The surface this nanobody covers, on a DUF4144 family protein from Shewanella, has three parts: a short helix, a loop near the N-terminus, and a pair of strands rich in tryptophan. Every structure and binding outcome here is a computed prediction, and none comes from an assay.

Target sequence: MTTAPKNELTDVCWPALWLAAQADELVVVEDLHDLIALAGEQYRLVNVADRLIDSQLQQWCWQDNAWLHQPARCTLVELTEHFRRHAALCNVCCLEKLTFPDFTTLINTLKSID

Starting nanobody: QVQLQESGGGLVQAGGSLRLSCAASGNTFSIQAMGWYRQAPGKEREFVASILSDGSTKYADSVKGRFTISRDNAKNTVYLQMNSLKPEDTAVYYCAVIAQYRGRGRALYLYWGQGTQVTVSS

The predicted pose of the binder on its target:
């Protein structure tokens, strides 16, 4: 038995991560409020090939004024590599052995660093 | 395609009020989120407020308590009630929406309005 679905038409499973194509930055996106707020700020304008990775590792790629769903899922291994690059910008040490058992642990760790 | 039309801007004295509207038109779409941004001359565009299809709202700290976002789902229109206006609220205000079209694809489209000028004189 599942709970009643929310009155939303999107397939994104929140929270998600915004992966910048041109930088090693990861940004936590908690919901559609966060998404619309971040998309228009000048210093965080969405760039071609930016990706949105949701909590089920589905991914969307920014193109043509839209986040377009991609058939292949992101892997936790790939996402961990992106995490390591981001954490290096925050001067976090001991990154080479860092692994995560799931998306939830990765995103909670990300929230604990700047 | 979605077309956005902002209205309700103008000149107002400090302490006054304005109500902005943003009407979305187009075929067979579902608006998932609507928001307002503003950009003053020489400054970066900044977030003001957003409202989701479930009615939840979010505000920038600089406008909390003074601005109220609301929507009329039947008209696909979002409103921004701006009270206790200050000269620093002077900007071009832009509407933005995240929309999804029924049927094919799982894309989230972002559309921007053309902007409406708000000027608050001291």
């Amino acid at each position: 038995m599942t709970t009643a679905p929310k009155n939303e038409l999107t397939d994104v499973c929140w929270p998600a991560l915004w992966l910048a194509a041109q930088a090693d930055e990861l940004v936590v996106v908690e919901d559609l409020h966060d998404l619309i707020a971040l998309a228009g700020e000048q210093y965080r304008l969405v760039n071609v090939a930016d990706r949105l990775i949701d909590s089920q590792l589905q991914q969307w790629c920014w193109q043509d004024n839209a986040w377009l769903h991609q058939p292949a899922r992101c892997t936790l291994v790939e996402l961990t590599e992106h995490f390591r690059r981001h954490a290096a910008l925050c001067n976090v040490c001991c990154l080479e052995k860092l692994t995560f058992p799931d998306f939830t642990t990765l995103i909670n760790t990300l929230k604990s660093i700047d | 395609q979605v077309q956005l039309q902002e209205s309700g801007g103008g000149l107002v004295q400090a302490g006054g009020s304005l109500r902005l509207s943003c009407a979305a038109s187009g075929n067979t779409f579902s608006i998932q989120a609507m928001g307002w941004y503003r950009q003053a001359p020489g400054k970066e565009r900044e977030f003001v407020a957003s409202i989701l299809s479930d009615g939840s709202t979010k505000y920038a700290d600089s406008v909390k308590g003074r601005f109220t976002i609301s929507r009329d789902n039947a008209k696909n229109t979002v409103y921004l009630q701006m009270n206790s206006l200050k000269p620093e609220d002077t900007a071009v205000y832009y509407c933005a929406v995240i929309a999804q079209y029924r049927g094919r694809g799982r894309a989230l489209y972002l559309y921007w309005g053309q902007g409406t000028q708000v000027t608050v004189s001291s």

Residues are numbered sequentially along each chain, not by an antibody scheme. At the start, the binder's CDR2 and framework meet the target helix (L32 to A39), while CDR3 reaches the helix, the loop (L9 to D11) and the strands (W62 to H69). Mutations are always in the binder, and each candidate is built from, and compared with, the running best.

## Candidate 1: M34F, L52S, I98F

With M34F, L52S and I98F, predicted binding worsens sharply. Binder M34 only grazes target I36, but L52 rests against target L32 and H33, and I98 against L32, L35 and I36. The candidate yields no reliable pose. Reshaping two hydrophobic contacts with the helix is a plausible cause, and the starting design remains the running best.

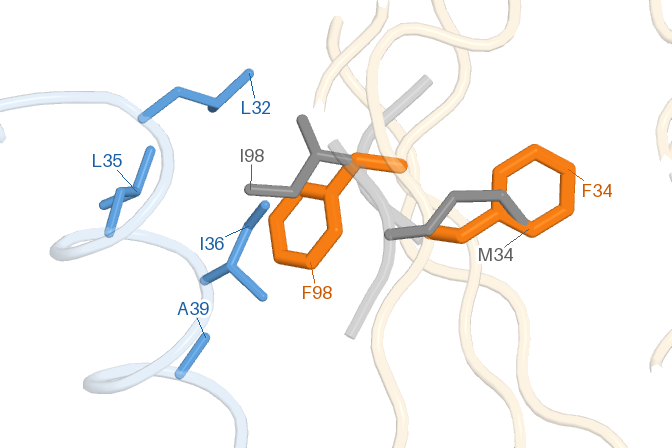
I98F and M34F near target L32, L35, I36 and A39, with old side chains gray, new ones orange and target residues blue. Each close-up shows one of several predicted models, with close polar atoms joined by dashes; a bond that most other predictions lack is treated as absent in the text.

## Candidate 2: K58G, I98T, L108S

As far as predicted binding goes, K58G, I98T and L108S are strongly detrimental. Binder K58 forms a salt bridge with target D34, I98 covers the helix, and L108 touches target T10 and W67. No convincing complex emerges, perhaps because the smaller replacements give up a charge and much nonpolar surface at once.

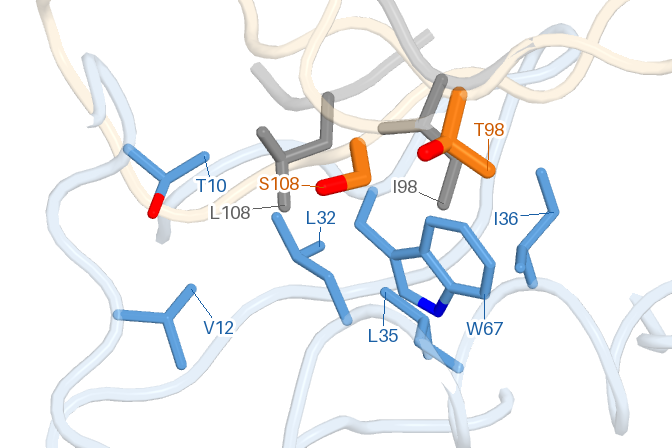
L108S and I98T laid onto the earlier pose, near target T10, L35, I36 and W67.

## Candidate 3: S50D, I51A, L110F

S50D, I51A and L110F are expected to weaken binding. In CDR2, D50 keeps the serine's hydrogen bond to target H33, while A51 gives up a faint contact. In CDR3, F110 adds target A39 and W67 to its neighbors but loses one of two hydrogen bonds to N65. Binder S56 also loses its backbone bond to H33, and I98 leaves target L35, so the new contacts may come at the expense of established ones.

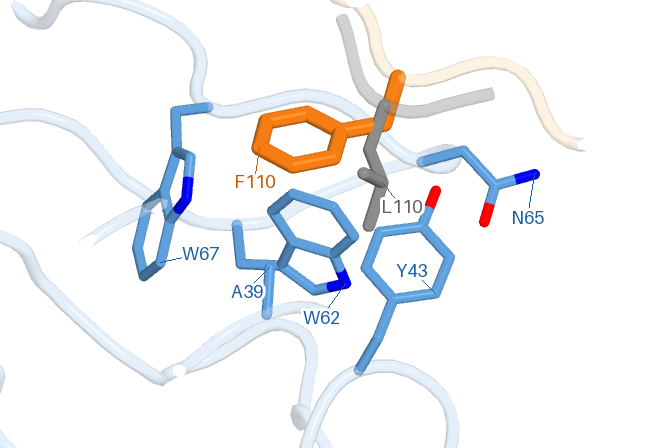
L110F beside target A39, W62, N65 and W67.

## Candidate 4: Q32R, G35S

For the CDR1 mutations Q32R and G35S, predicted binding holds about level. Binder R32 keeps the hydrogen bond to the backbone of target L9 and extends to T10 and L32, while S35 sits closer against target I36. The added contact brings no clear advantage, and neither mutation is kept.

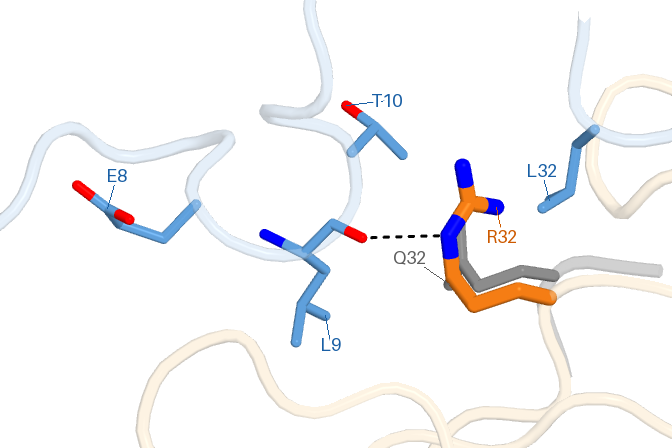
Q32R beside target L9, T10 and L32.

## Candidate 5: I98F, L108F, Y109R

In binding terms, I98F, L108F and Y109R are predicted to be very detrimental. Binder F108 adds contacts with target V12 and W60, and R109 bonds to the backbone of D64. However, F98 trades target L32 and L35 for A39, and binder Y37 loses a hydrogen bond to the helix. Both candidates carrying F98 fare badly, which suggests that a rigid ring fits here less well than isoleucine.

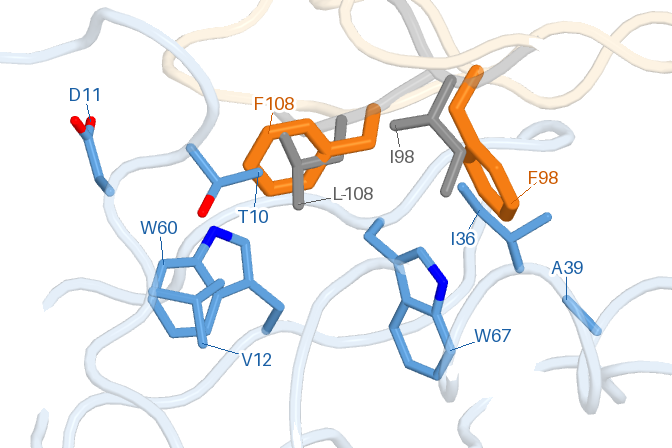
L108F and I98F among target V12, I36, A39, W60 and W67.

## Candidate 6: S53R, K58R, R106H

S53R, K58R and R106H are expected to improve binding. Arginine's broad charged group lets binder R58 pair with both D31 and D34 on the target, where lysine reached only D34. Binder H106 gives up a salt bridge to target D11 but nestles against T10, W60 and H69, bonding backbone to backbone with H69. R53 loses the serine's bond to target N7. The gain probably comes from 58 or 106, though neither is tested alone, and all three mutations enter the running best.

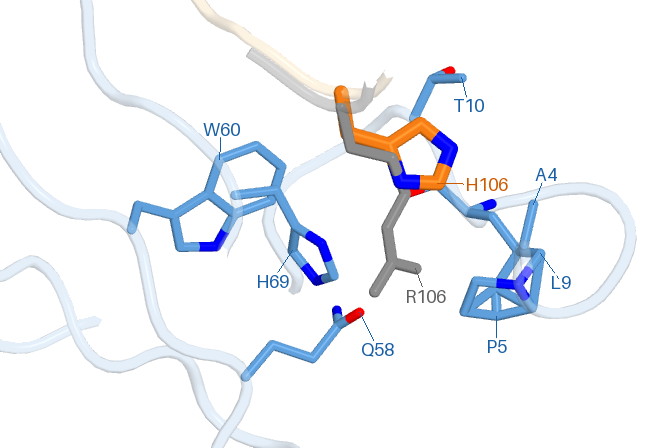
R106H beside target T10, W60 and H69.

## Candidate 7: A33I, I51G, R58Q

With A33I, I51G and R58Q, computed binding falls steeply, and no dependable pose is found. Binder A33 and I51 only brush the helix, whereas R58 holds two salt bridges that neutral glutamine cannot make. Losing the charge is a likely cause, although the other mutations could also disturb the binder's loops.

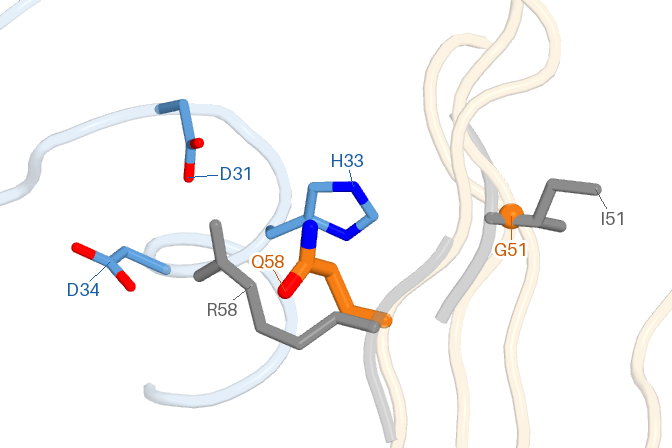
R58Q and I51G laid onto the earlier pose, near target D31, H33 and D34.

## Candidate 8: T57I, A96L

For binding the target, T57I and A96L are predicted to be beneficial. At the base of CDR3, leucine reaches target I36, which alanine hardly touched. Binder A33 also settles against target L32 and I36, and Y37 gains a bond to the backbone of G40. Since I57 remains as marginal to target H33 as threonine was, fuller hydrophobic packing around I36 is the likelier explanation. Both mutations are carried forward.

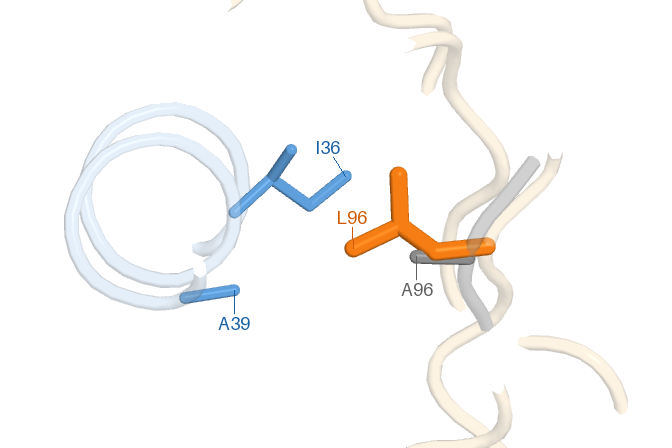
A96L beside target I36 and A39.

## Candidate 9: R58Y, Y109K

R58Y and Y109K are expected to weaken binding greatly, and the model finds no credible pose. Binder Y109 lay against target A66, and tyrosine at 58 cannot replace the salt bridges to target D31 and D34. As with glycine and glutamine, a neutral residue at 58 accompanies a large loss.

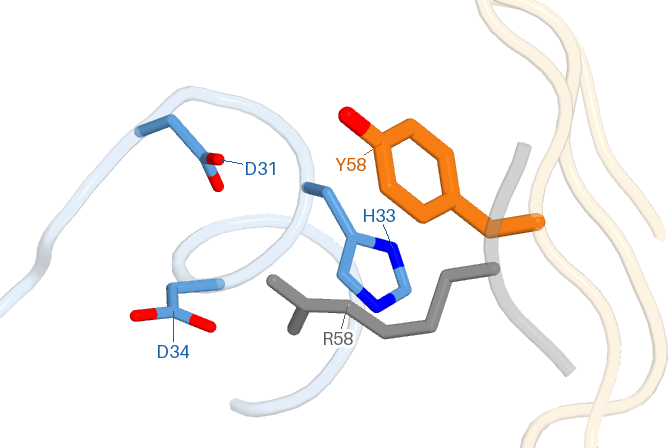
R58Y near target D31, H33 and D34.

## Candidate 10: H106K, L108N

With H106K and L108N, predicted binding is much worse. Both positions keep their backbone bonds to target H69 and W67, and they add contacts with D11, W60 and T10. Elsewhere, binder I98 loses target L32, and W112 loses A39 and Y43. The local contacts do not explain the drop, though a looser hold on the helix might.

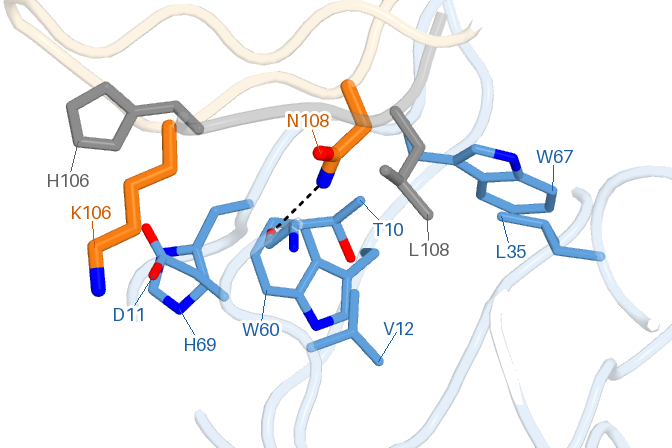
H106K and L108N among target T10, D11, W60, W67 and H69.

## Candidate 11: S50Y, I57K

The predicted effect of S50Y and I57K on binding is severely detrimental, with no trustworthy pose. Binder I57 is peripheral, but S50 bonds to target H33 right beside I36. A space that suits serine may simply be too tight for tyrosine.

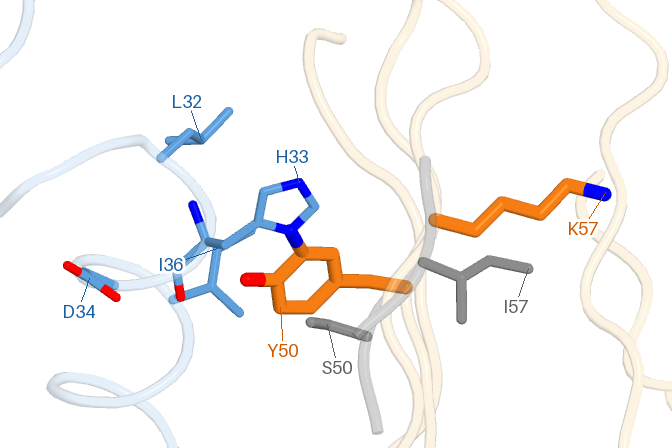
S50Y and I57K near target L32, H33, D34 and I36.

## Candidate 12: I51F, Y109E

I51F and Y109E are expected to leave binding about as it is. Binder F51 makes no lasting target contact, and E109 touches target A66 just as tyrosine did. Gains along the target loop accompany losses on the helix. Position 109 apparently does not need its ring, but the running best stays unchanged.

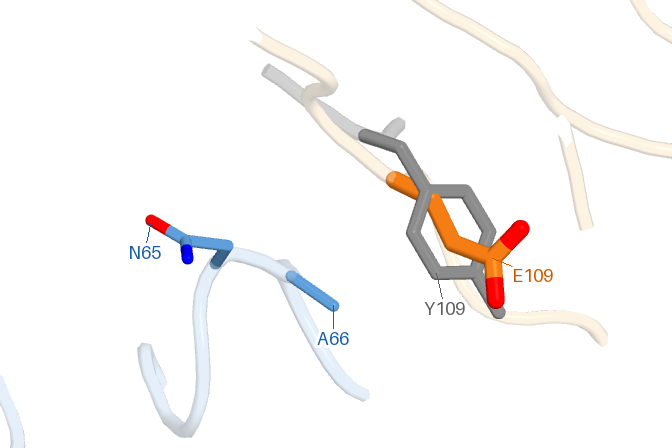
Y109E beside target N65 and A66.

## Candidate 13: L52Y, Y109M

With L52Y and Y109M, modelled binding deteriorates markedly, and no reliable pose remains. Because 109 has tolerated glutamate, suspicion falls on 52, where leucine fits against target L32 and H33. Both the smaller serine and the larger tyrosine accompany big losses, suggesting that shape matters there.

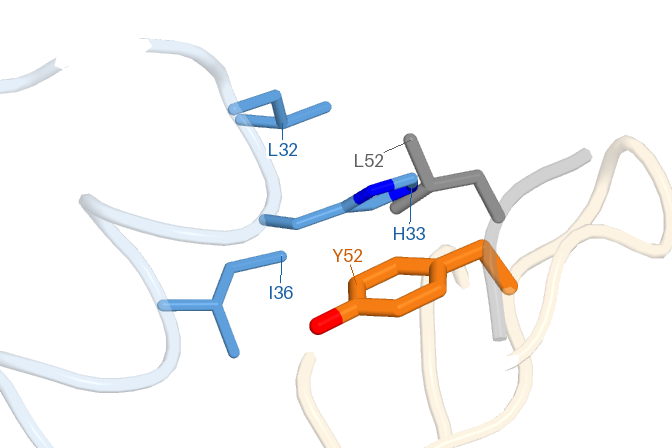
L52Y near target L32, H33 and I36.

## Candidate 14: L52F, S56Y

As for binding, L52F and S56Y are predicted to be highly detrimental. Binder L52 and S56 both meet target H33, the serine through two hydrogen bonds. The candidate has no convincing pose, possibly because two aromatic rings crowd the histidine.

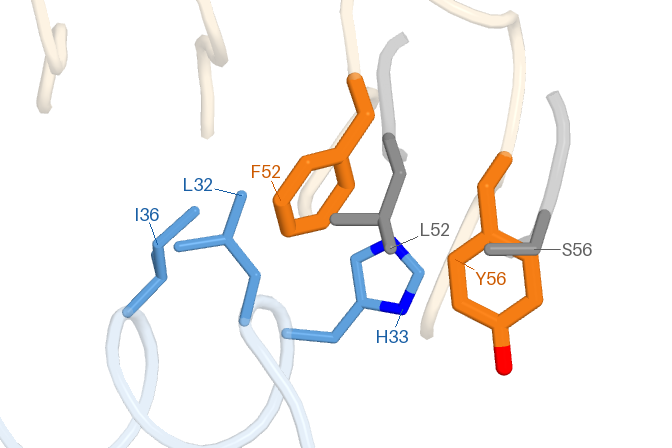
L52F and S56Y near target L32, H33 and I36.

## Candidate 15: Q100Y, G105P

Q100Y and G105P are expected to strengthen binding. Binder Q100 was only skimming the target loop, whereas tyrosine lies against D11 and V12 and bonds to the V12 backbone. Proline adds contact with target L68 and may stiffen CDR3. Binder H106 also gains hydrogen bonds to target T10 and D11. Both mutations join the running best, and the credit cannot be divided between them.

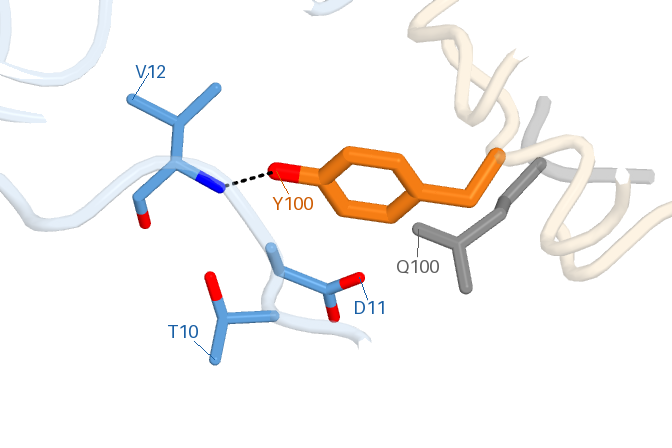
Q100Y beside target T10, D11 and V12.

## Candidate 16: I57V, L110N

With I57V and L110N, predicted binding drops heavily. Binder position 57 loses only a faint contact, but N110 loses the leucine's packing against target W62 and its backbone bonds to N65. The pose shifts, and binder L96, I98 and Y100 all lose contacts. Leucine at 110 may therefore help anchor CDR3 on the strands.

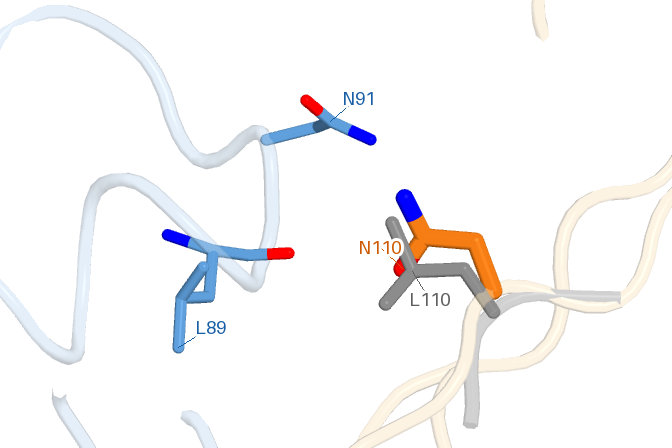
L110N, with the old binder laid onto the new pose, near target L89 and N91.

## Candidate 17: S50M, H106L

Where binding is concerned, S50M and H106L are predicted to be very harmful, leaving no dependable pose. Methionine is bulkier than binder S50 and lacks the hydroxyl for bonding to target H33. Leucine lacks the polar ring of binder H106, which sits among target L9, T10, D11 and W60. Either change could be responsible.

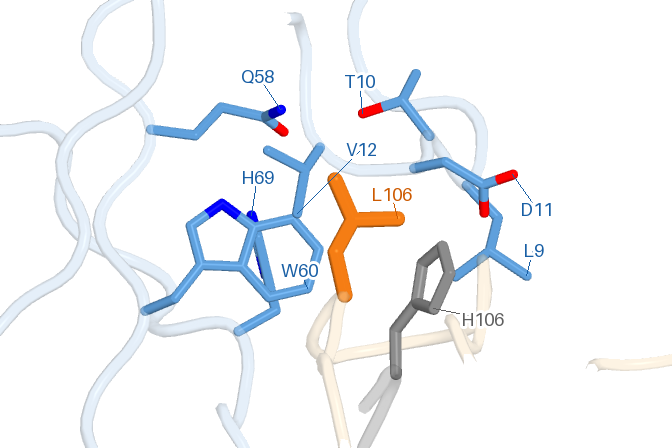
H106L laid onto the earlier pose, near target T10, D11, W60 and H69.

## Candidate 18: I98K, Y109S

I98K and Y109S are expected to weaken binding drastically, and no credible complex forms in the model. Serine offers less surface than binder Y109 to target N65 and A66. The likelier problem is lysine, which would put a charge against the hydrophobic target residues L35 and I36.

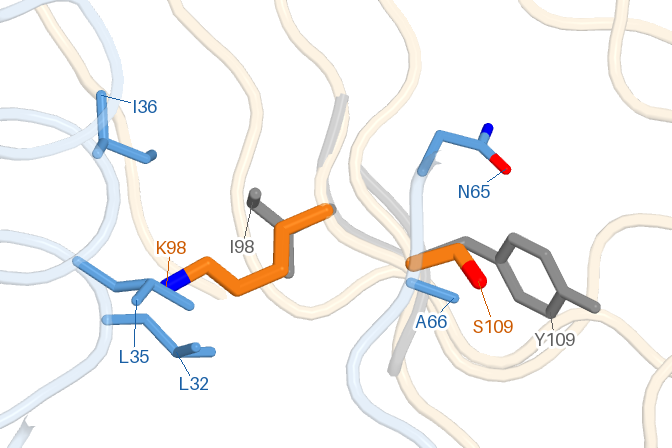
I98K and Y109S laid onto the earlier pose, near target L35, I36, N65 and A66.

## Candidate 19: Y100W, G103Y

With Y100W and G103Y, predicted binding worsens. Binder W100 touches target L9 instead of D11 and V12, and the bond to the V12 backbone disappears. Position 103 makes no lasting contact before or after. Binder R102 and H106 also lose their links to target D11, so the larger rings may disturb how CDR3 meets the loop.

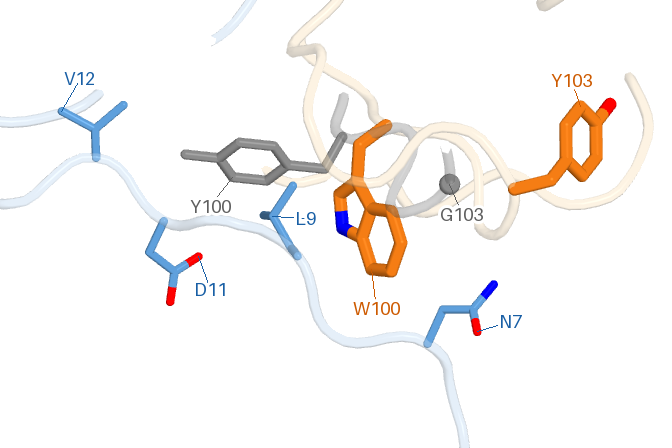
Y100W and G103Y near target L9, D11 and V12.

## What the predictions favor

The overall best is candidate 15, carrying S53R, T57I, K58R, A96L, Q100Y, G105P and R106H. It is predicted to bind far better than the starting design, with a confidently modelled interface.

Final nanobody: QVQLQESGGGLVQAGGSLRLSCAASGNTFSIQAMGWYRQAPGKEREFVASILRDGSIRYADSVKGRFTISRDNAKNTVYLQMNSLKPEDTAVYYCLVIAYYRGRPHALYLYWGQGTQVTVSS

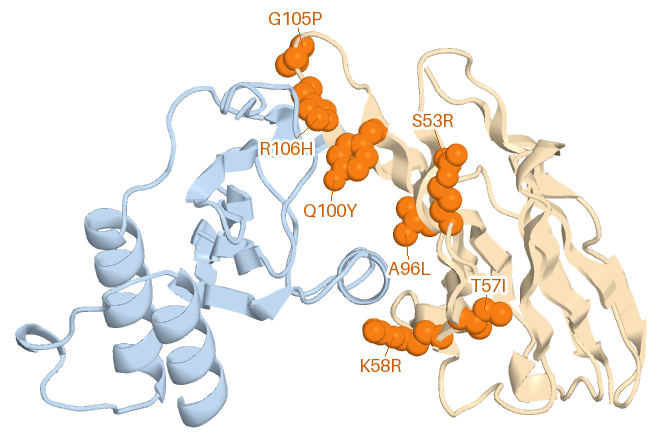
The whole final complex, with the target pale blue, the binder pale orange and side chains that differ from the start as orange spheres.

On the helix, the predictions favor aliphatic side chains of the right size: binder L52, L96 and I98 against target L32, L35 and I36, with framework Y37 bonding to the helix backbone. Target H33 suits small hydrogen-bonding partners, binder S50 and S56. The acidic pair D31 and D34 calls for a positive charge at 58, preferably arginine.

Along the loop and strands, the predictions favor binder Y100, R102 and H106 around target D11, and P105 against L68. Binder residues 106, 108 and 110 supply backbone hydrogen bonds to target H69, W67 and N65, with L110 also resting against W62.

The changes to avoid are bulk at 50 and 56, loss of charge at 58, tryptophan at 100, and the replacements tried for L52, I98, H106, L108 and L110. Because mutations always come in groups, these are inferences, firmest where losses recur at one position. Extra contacts alone are a poor guide to predicted binding, especially when they loosen the hold on the helix.